One tyrosine near the end of this target's chain stands out: it is the only aromatic residue in the binding site, and the binder meets it with an arginine and an isoleucine. The target is a mobilization protein from Enterococcus, one of a class that helps plasmids move between bacteria.

Target sequence: MTRIVKPFDELRIRRFPYDKKVRLMKKAGDKSLNQYLYEHLIKLADTEEVVDVQYRMVQIQKETNEIMEANTKVLMEVKELLRYINGGD

Starting binder: SEEEEERRRRILERIERILRALERQIARLARQNALNNAAGPRLRRLGPYISPGLQRRLEAAMEAVARKLRDNAEELRRVIAVLERLLA

Folding the sequences together gives this model.
Amino acid sequence: MTRIVKPFDELRIRRFPYDKKVRLMKKAGDKSLNQYLYEHLIKLADTEEVVDVQYRMVQIQKETNEIMEANTKVLMEVKELLRYINGGD
Amino acid sequence: SEEEEERRRRILERIERILRALERQIARLARQNALNNAAGPRLRRLGPYISPGLQRRLEAAMEAVARKLRDNAEELRRVIAVLERLLA
Repeated sequence: MTRIVKPFDELRIRRFPYDKKVRLMKKAGDKSLNQYLYEHLIKLADTEEVVDVQYRMVQIQKETNEIMEANTKVLMEVKELLRYINGGD
Repeated sequence: SEEEEERRRRILERIERILRALERQIARLARQNALNNAAGPRLRRLGPYISPGLQRRLEAAMEAVARKLRDNAEELRRVIAVLERLLA
């Protein structure tokens, strides 16, 4: 049977300054430090998704503009063809 | 006459080339529309993490792109219909 990788994993932070750890423990209050950090780290990861969404939207806008430029060229060809069919310039 | 037949043949060839180009552009528009529509659910999930002002601007940008894609596809389809009548 092939081992299945778990959907969850552990994060390990080594050499964290003790005074900052104590400060975070105080901010966690009734929550464990692990739970407090979990919630904040999830929010941080989701913030990186905001940047990715913005990047993808910019790429879509750029490609859309390129398509519209190409469409203009094709429509000019249609206009010229219709002129030729009708005996115009 | 033979000249008239050659002129007609050239016109038909050009119409077919233009139709293929228009079909390619419609496919490109459909791909961008699919990508733009996929961004909506992602943006909604991010709402709690971004300012309301930023969220509104991103949603407006998505809708503006959707309108551009829809309007262009409709225009190209109308042109295709005109050209297909010339082939009939």

That tyrosine is target Tyr84. Binder Arg7 hydrogen-bonds to its backbone and packs on it, as does Ile11 by packing alone. From there the binder's two helices follow a nonpolar stripe on the target that includes Leu81, Val78, Leu75, Val74 and Ile67. Acidic residues flank the stripe, and binder arginines pair with them: Arg14 with Glu80, Arg28 with Glu63, and Arg42 with Glu49 and Asp52.

Every structure and every binding verdict here is computed; none has been measured. Each mutant alters the incumbent, the best design so far, and its mutations are kept only if predicted binding improves.

## Mutant 1: positions 13, 49, 79 and 80

This mutant has alanine in place of Glu13, arginine in place of Tyr49, threonine in place of Val79 and glutamate in place of Ile80. Tyr49, at the end of helix 1, packs on target Lys43 and Asp46; Val79, in helix 2, packs on Leu75 and Val78. The other two have no steady contact.

What this set produces, where the target is concerned, is weaker predicted binding, so the incumbent stays. The pose shifts, Arg49 finds no steady partner, and Thr79 only grazes its neighbors. Threonine's polarity probably suits that nonpolar patch poorly, though four mutations share the result.

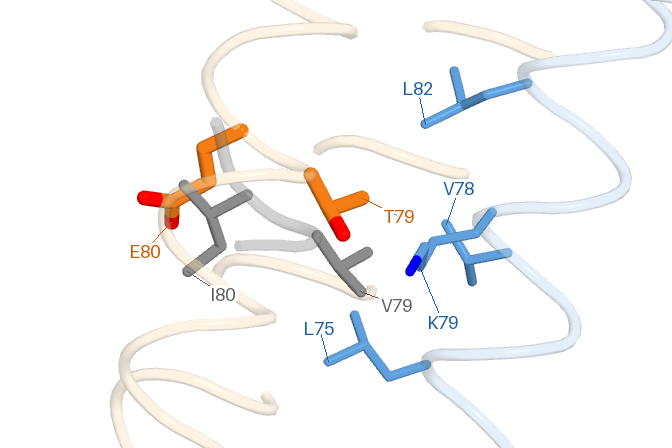
Threonine in place of Val79 and glutamate in place of Ile80 (old side chains gray, new ones orange), near target Leu75, Val78, Lys79 and Leu82 (blue). Throughout, dashed lines are the polar contacts of just the one model drawn; some don't hold up in repeat predictions, and the text doesn't count them.

## Mutant 2: position 79

Glutamine in place of Val79 is the only mutation, at the residue that packs on target Leu75 and Val78.

It seems that this mutation, placed in the incumbent, is unfavorable to predicted binding; valine stays. Gln79 still packs on Leu75 but loses Val78. A polar side chain is likely a poor match for this nonpolar surface.

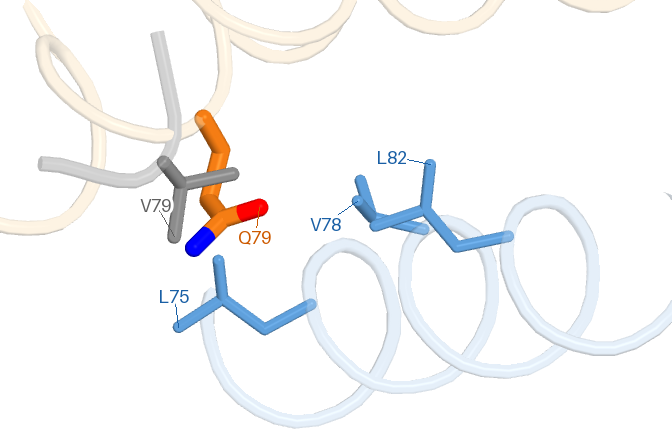
Glutamine in place of Val79, with target Leu75, Val78 and Leu82.

## Mutant 3: positions 7, 28, 35 and 50

Here come histidine in place of Arg7, phenylalanine in place of Arg28, tyrosine in place of Leu35 and lysine in place of Ile50. Arg7 holds Tyr84, Arg28 forms a salt bridge with Glu63 and packs on Ile67, Leu35 packs on Ile60, and Ile50, in the loop, packs on Val50.

This mutant binds the target much worse, by prediction, and is dropped. The model offers no dependable pose, so no new contacts can be read. Phe28 cannot keep the charge pairing with Glu63, which may contribute, but the four effects are inseparable.

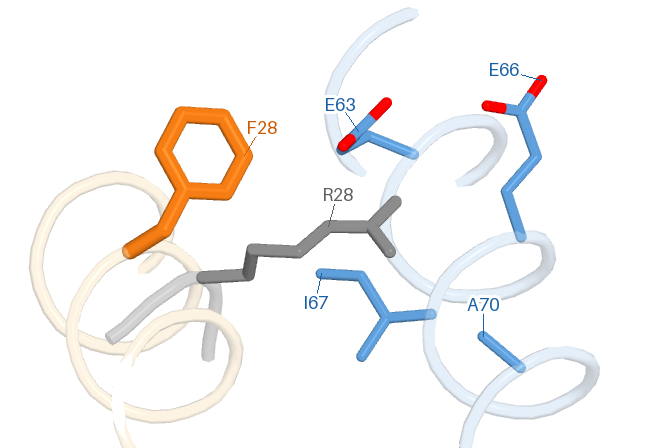
Phenylalanine in place of Arg28, laid onto the earlier pose, with target Glu63, Glu66, Ile67 and Ala70.

## Mutant 4: position 83

Phenylalanine replaces Leu83, which packs on target Val78 from near the end of helix 2.

If the binder is edited this way, it is predicted to bind the target far less strongly, and leucine stays. No trustworthy placement emerges. Both side chains are nonpolar, so the difference in shape is the likelier culprit, though no contacts confirm it.

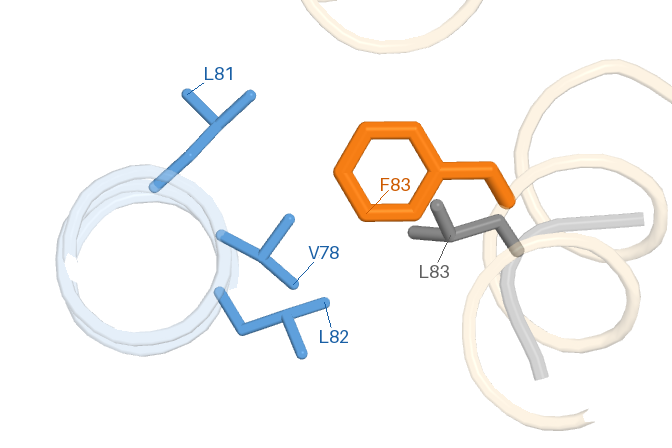
Phenylalanine in place of Leu83, with target Val78, Leu81 and Leu82.

## Mutant 5: position 83 again

Now isoleucine takes the place of Leu83, at the same contact with Val78.

What isoleucine produces here is, by prediction, much weaker binding; the incumbent stands. Again the complex is not resolved with confidence. Isoleucine matches leucine in size and polarity but branches differently, so this position seems sensitive to shape, not just to bulk.

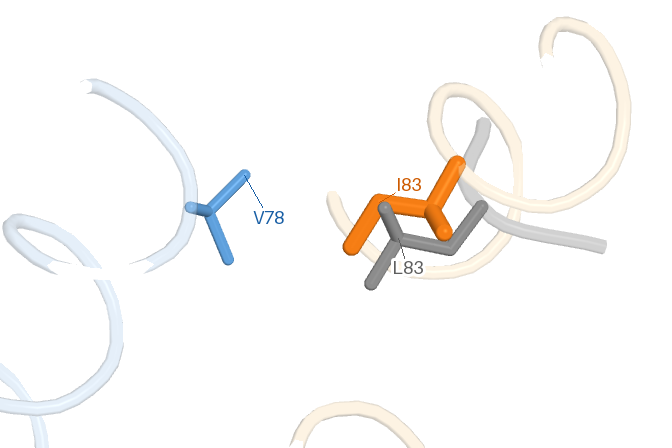
Isoleucine in place of Leu83, laid onto the earlier pose, with target Val78.

## Mutant 6: positions 15, 18, 25 and 42

This mutant combines valine in place of Ile15, asparagine in place of Ile18, arginine in place of Gln25 and tyrosine in place of Arg42. Ile15 packs on Leu81, Ile18 on Glu77 and Val78, and Gln25 on Asn71. Arg42 packs on Val53 and bridges to Glu49 and Asp52.

It seems that the set, placed in the incumbent, is strongly unfavorable to predicted binding, and none of it is kept. No reliable pose survives to show new contacts. Tyrosine cannot replace arginine's positive charge beside two acids, one plausible cause among four.

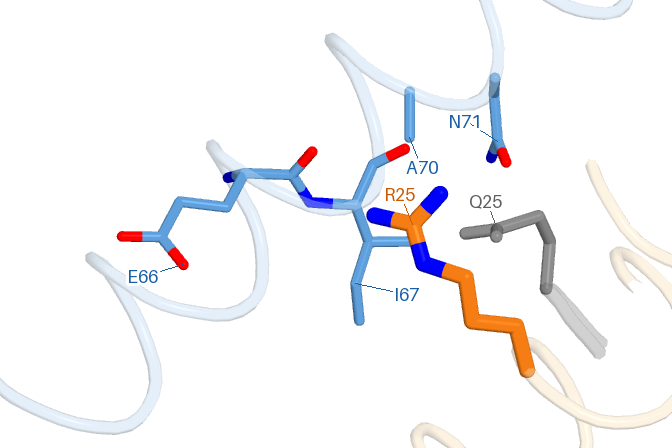
Arginine in place of Gln25, laid onto the earlier pose, with target Glu66, Ile67, Ala70 and Asn71.

## Mutant 7: position 49

Proline goes in place of Tyr49, which packs on target Lys43 and Asp46.

The proline mutant binds the target far worse, the prediction says, and tyrosine remains. The model cannot place the binder convincingly. Proline fits poorly within helices, so it may disturb the end of helix 1 as well as removing the aromatic ring.

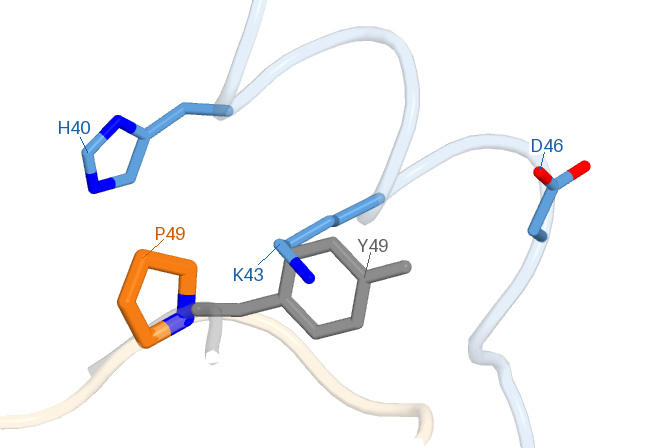
Proline in place of Tyr49, with target His40, Lys43 and Asp46.

## Mutant 8: positions 32, 35, 62 and 72

The mutations are tryptophan in place of Gln32, tyrosine in place of Leu35, valine in place of Met62 and tyrosine in place of Asn72. Gln32 packs on Glu63, Leu35 on Ile60, and Met62 makes slight contact with Met57. Asn72 packs on Met68 and hydrogen-bonds to Asn71.

With these changes the binder is expected to hold the target much less strongly, so the incumbent continues. There is no confident arrangement to inspect. Three of the newcomers are large aromatics, and crowding is a reasonable suspicion.

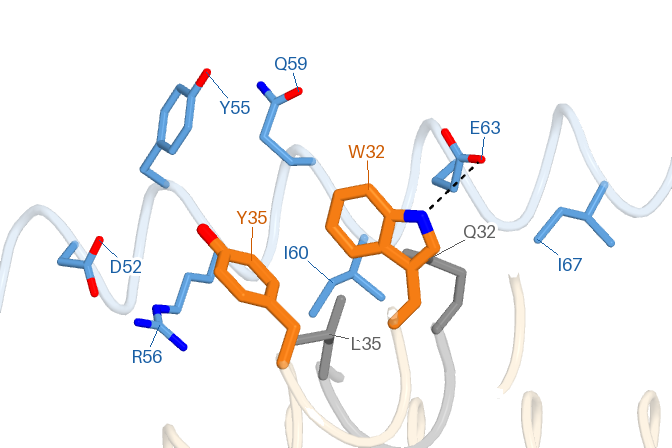
Tryptophan in place of Gln32 and tyrosine in place of Leu35, with target Asp52, Tyr55, Arg56, Gln59, Ile60, Glu63 and Ile67.

## Mutant 9: positions 10, 29, 46 and 54

Tyrosine replaces Arg10, valine replaces Leu29, aspartate replaces Leu46 and asparagine replaces Leu54. Arg10 has no steady contact and Leu54 only brushes Gln54. Leu29 packs on Ile67; Leu46 packs on Glu49, Val50 and Val53.

What the set produces is weaker predicted binding, and it is set aside. The pose shifts: Val29 just grazes Ile60, and the other three new residues hold nothing steadily. Aspartate is negatively charged, so it probably sits badly near Glu49, though the mutations are not separated.

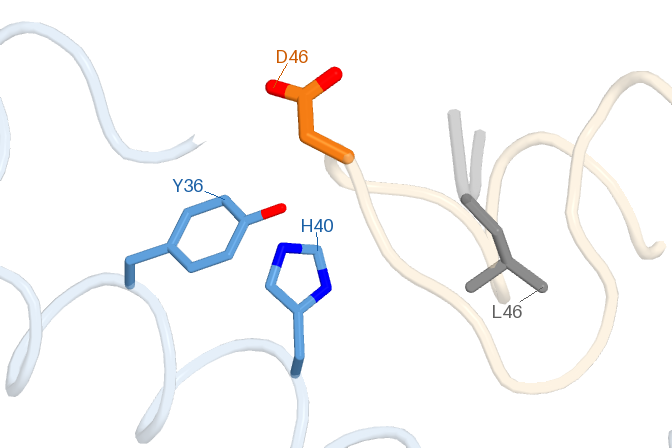
Aspartate in place of Leu46, with target Tyr36 and His40.

## Mutant 10: position 15

Threonine stands in place of Ile15, which packs on target Leu81 from helix 1.

It seems that this mutation, placed in the incumbent, is favorable to predicted binding, and Thr15 is carried forward. Yet Thr15 makes less contact with Leu81 than isoleucine did. The visible gains lie elsewhere: Gln32 now hydrogen-bonds to Glu63 and to the backbone of Ile60, while Arg42 loses its bridge to Asp52. The contacts do not explain how position 15 brings this about.

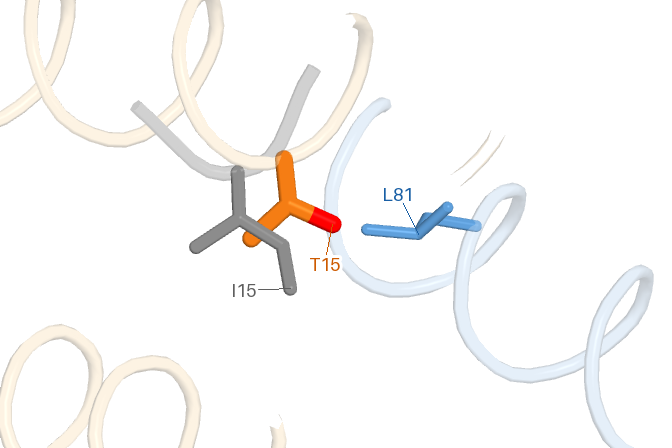
Threonine in place of Ile15, with target Leu81.

## Mutant 11: positions 11, 14, 25 and 79

Onto the Thr15 incumbent go phenylalanine in place of Ile11, aspartate in place of Arg14, threonine in place of Gln25 and isoleucine in place of Val79. Ile11 packs on Tyr84 and Ile85, Arg14 on Leu81 with a bridge to Glu80, Gln25 on Asn71, and Val79 on Leu75 and Val78.

This mutant binds the target much worse, by prediction, and is discarded. The interface cannot be placed with confidence. Asp14 would put a negative charge near Glu80, where arginine offers a positive one; that likely hurts, without accounting for the other three.

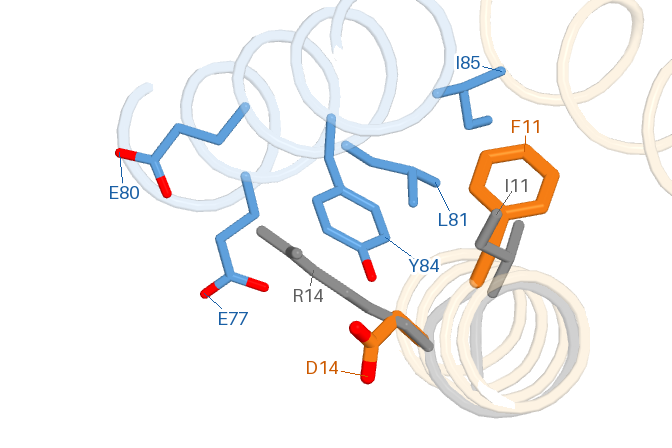
Phenylalanine in place of Ile11 and aspartate in place of Arg14, laid onto the earlier pose, with target Glu77, Glu80, Leu81, Tyr84 and Ile85.

## Mutant 12: positions 18, 46, 49 and 58

Leucine replaces Ile18, isoleucine replaces Leu46, leucine replaces Tyr49 and lysine replaces Leu58. Ile18 packs on Glu77, Val78 and Leu81; Leu46 on Glu49, Val50 and Val53; Leu58 on Gln54 and Met57. Tyr49 has no steady contact in this incumbent.

Edited this way, the binder is predicted to hold the target far less strongly, and the incumbent is unchanged. No dependable pose results. Lysine's charge is a likely misfit where Leu58 meets Met57, but the grouping leaves this unproven.

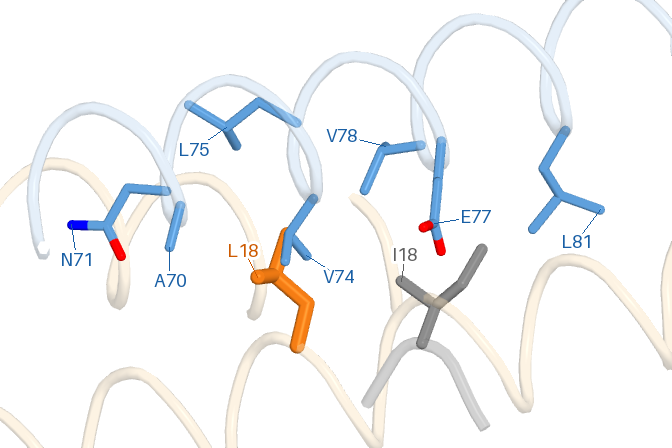
Leucine in place of Ile18, laid onto the earlier pose, with target Ala70, Asn71, Val74, Leu75, Glu77, Val78 and Leu81.

## Mutant 13: position 72

Alanine takes the place of Asn72, which packs on target Met68 from helix 2.

What alanine produces is, by prediction, much weaker binding; asparagine stays. Ala72 merely skims Asn71, and the pose shifts so that Arg7 and Ile11 let go of Tyr84. Alanine is probably too small to maintain the contact with Met68.

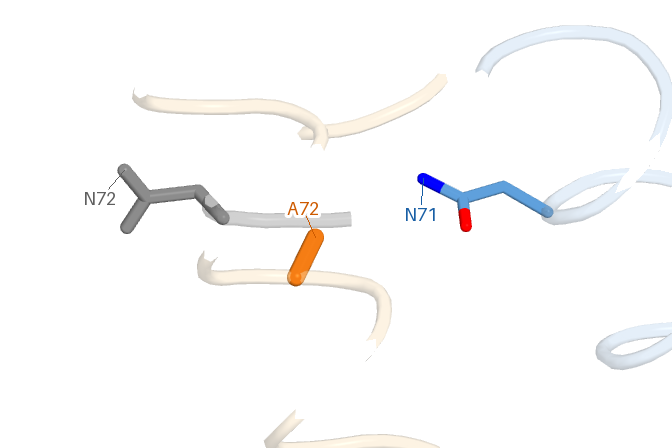
Alanine in place of Asn72, with target Asn71.

## Mutant 14: position 25

Arginine replaces Gln25, this time alone, where glutamine packs on target Asn71.

It seems that this mutation, placed in the incumbent, is strongly unfavorable to predicted binding, so glutamine remains. Arg25 packs on Ile67 instead, and in the shifted pose Arg7 and Ile11 lose Tyr84. Arginine's greater length and charge probably suit this spot poorly.

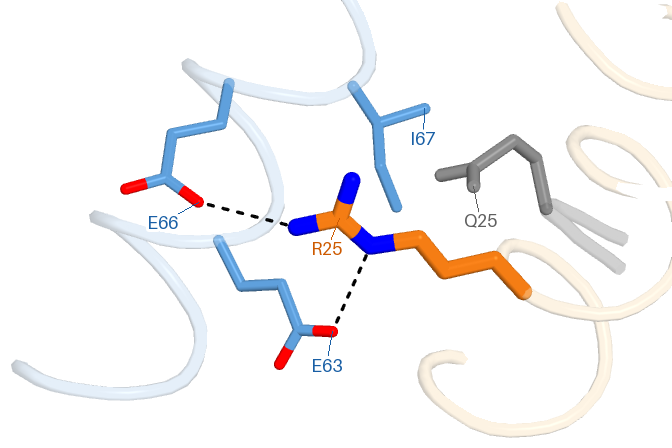
Arginine in place of Gln25, with target Glu63, Glu66 and Ile67.

## Mutant 15: positions 11, 22, 50 and 68

The mutations are leucine in place of Ile11, methionine in place of Leu22, arginine in place of Ile50 and phenylalanine in place of Lys68. Ile11 packs on Tyr84 and Ile85, Leu22 on Val74, and Ile50 on Val50; Lys68 hydrogen-bonds to Asn65.

The mutant binds the target far worse, according to the prediction, and is not kept. Its pose is too uncertain to interpret. Phe68 cannot make lysine's side-chain hydrogen bond, a possible but unisolated cost.

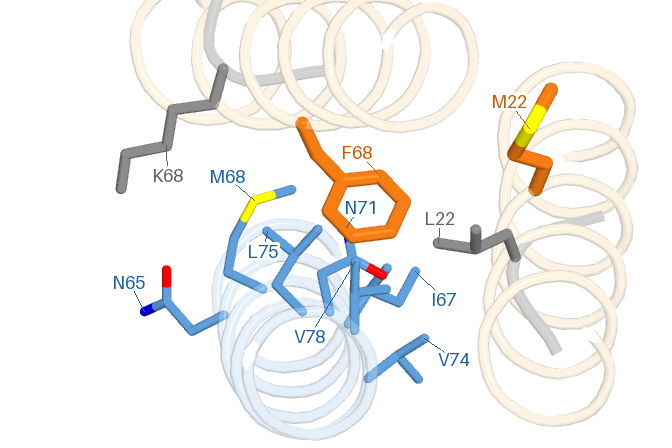
Methionine in place of Leu22 and phenylalanine in place of Lys68, laid onto the earlier pose, with target Asn65, Ile67, Met68, Asn71, Val74, Leu75 and Val78.

## Mutant 16: positions 29, 49, 58 and 86

Methionine replaces Leu29, tryptophan replaces Tyr49, and alanine replaces both Leu58 and Leu86. Leu29 packs on Ile67, Leu58 on Gln54 and Met57, and Leu86 lightly touches Leu82. Tyr49 has no steady contact.

If the binder takes these mutations, it is predicted to bind much less strongly; the incumbent holds. The model finds no convincing complex. Two leucines shrinking to alanine probably sacrifice nonpolar contact.

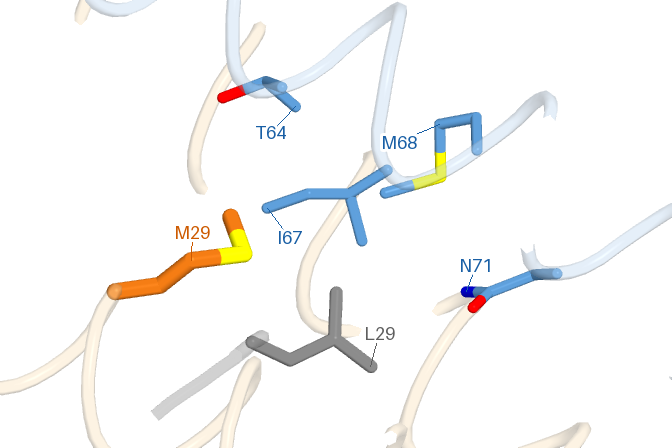
Methionine in place of Leu29, laid onto the earlier pose, with target Thr64, Ile67, Met68 and Asn71.

## Mutant 17: positions 18, 39, 49 and 52

This mutant has leucine in place of Ile18, valine in place of Ala39, leucine in place of Tyr49 and glutamate in place of Pro52. Ile18 packs on Glu77, Val78 and Leu81; the other three have no steady contact.

What the set produces is tighter predicted binding, and all four mutations join the incumbent. Leu18 keeps its predecessor's contacts, Val39 now packs on Met57, Leu49 packs on Asp46, and Glu52 remains without a steady partner. The larger nonpolar side chain at 39 may help, but the credit belongs to the group.

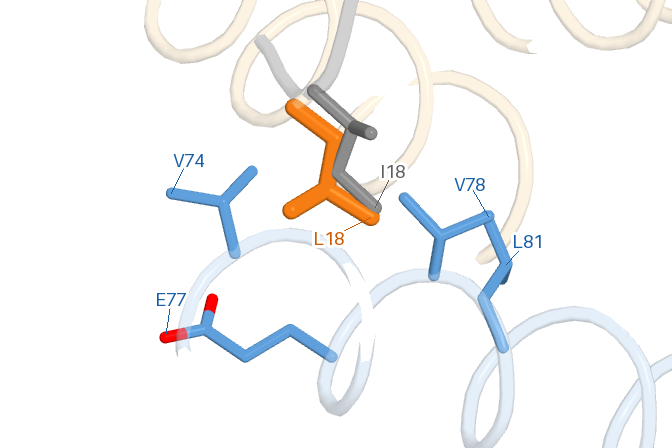
Leucine in place of Ile18, with target Val74, Glu77, Val78 and Leu81.

## Mutant 18: positions 21, 29, 39 and 76

Glycine replaces Ala21, valine replaces Leu29, leucine replaces Val39 and tryptophan replaces Leu76. Ala21 packs on Val74, Leu29 on Ile67, Val39 on Met57, and Leu76 on Asn71 and Leu75.

It seems that this set, placed in the incumbent, is strongly unfavorable to predicted binding, and it is rejected. No pose can be trusted. Tryptophan is much bulkier than leucine and may not fit at 76, though any of the four could matter.

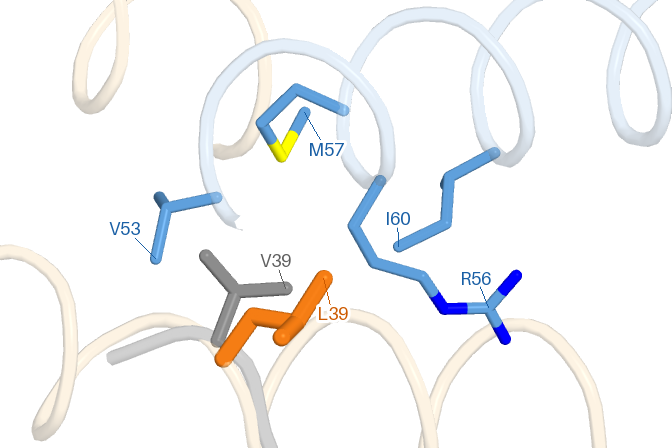
Leucine in place of Val39, laid onto the earlier pose, with target Val53, Arg56, Met57 and Ile60.

## Mutant 19: positions 7, 18, 42 and 76

Tyrosine replaces Arg7, asparagine replaces Leu18, histidine replaces Arg42 and valine replaces Leu76. Arg7 holds Tyr84, and Leu18 packs on Glu77, Val78 and Leu81. Arg42 packs on Val53 and again bridges to both Glu49 and Asp52; Leu76 packs on Asn71 and Leu75.

This mutant binds the target worse, probably, and the incumbent survives. The binder adopts a different pose: Tyr7 barely meets Thr47, Asn18 packs on Met57, and His42 and Val76 have no steady contact. Losing two arginines that grip the target is a likely contributor.

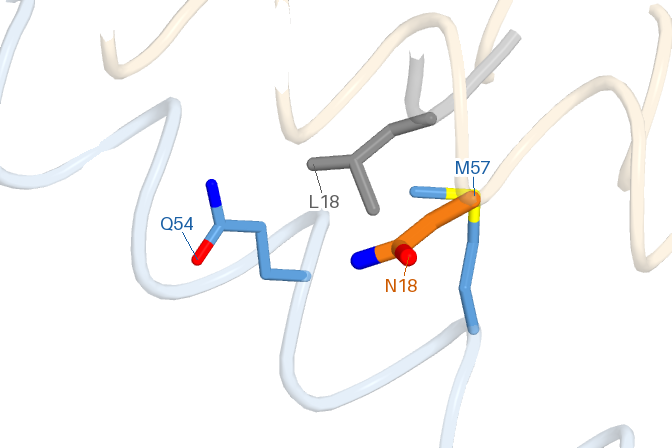
Asparagine in place of Leu18, with target Gln54 and Met57.

## The best design

The best design is the incumbent from mutant 17, carrying Thr15, Leu18, Val39, Leu49 and Glu52. It is predicted to bind far more strongly than the starting binder, in a confidently modelled pose.

Final binder: SEEEEERRRRILERTERLLRALERQIARLARQNALNNAVGPRLRRLGPLISEGLQRRLEAAMEAVARKLRDNAEELRRVIAVLERLLA

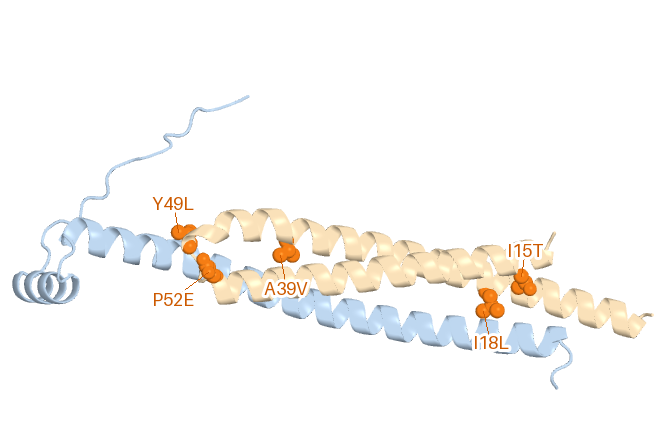
The whole final complex, target pale blue and binder pale orange, with the side chains that differ from the start as orange spheres.

## What this target wants from a binder

The predictions favor a nonpolar ridge along the target's stripe. Leucine at 83 is the firmest case, since phenylalanine and isoleucine each fail there alone. Valine at 79 is preferred to glutamine. Leucine at 18 belongs to a successful group, while asparagine appears there only in losing ones. Leucines at 29, 46, 58 and 76 also line the interface, but their replacements were tested only in groups.

Some positions call for a particular polar residue: glutamine at 25 rather than arginine, and asparagine at 72 rather than alanine, both shown by single mutations. Threonine at 15 is favored over isoleucine, for reasons the contacts leave open.

Arginines at 7 and 42 suit Tyr84's backbone and the acidic pair Glu49 and Asp52; losing them coincides with weaker predictions, though never in isolation. Proline at 49 is best avoided, while leucine is acceptable there within the final set. More contact at one residue is no guarantee: a mutation is best judged by whether the whole predicted pose holds.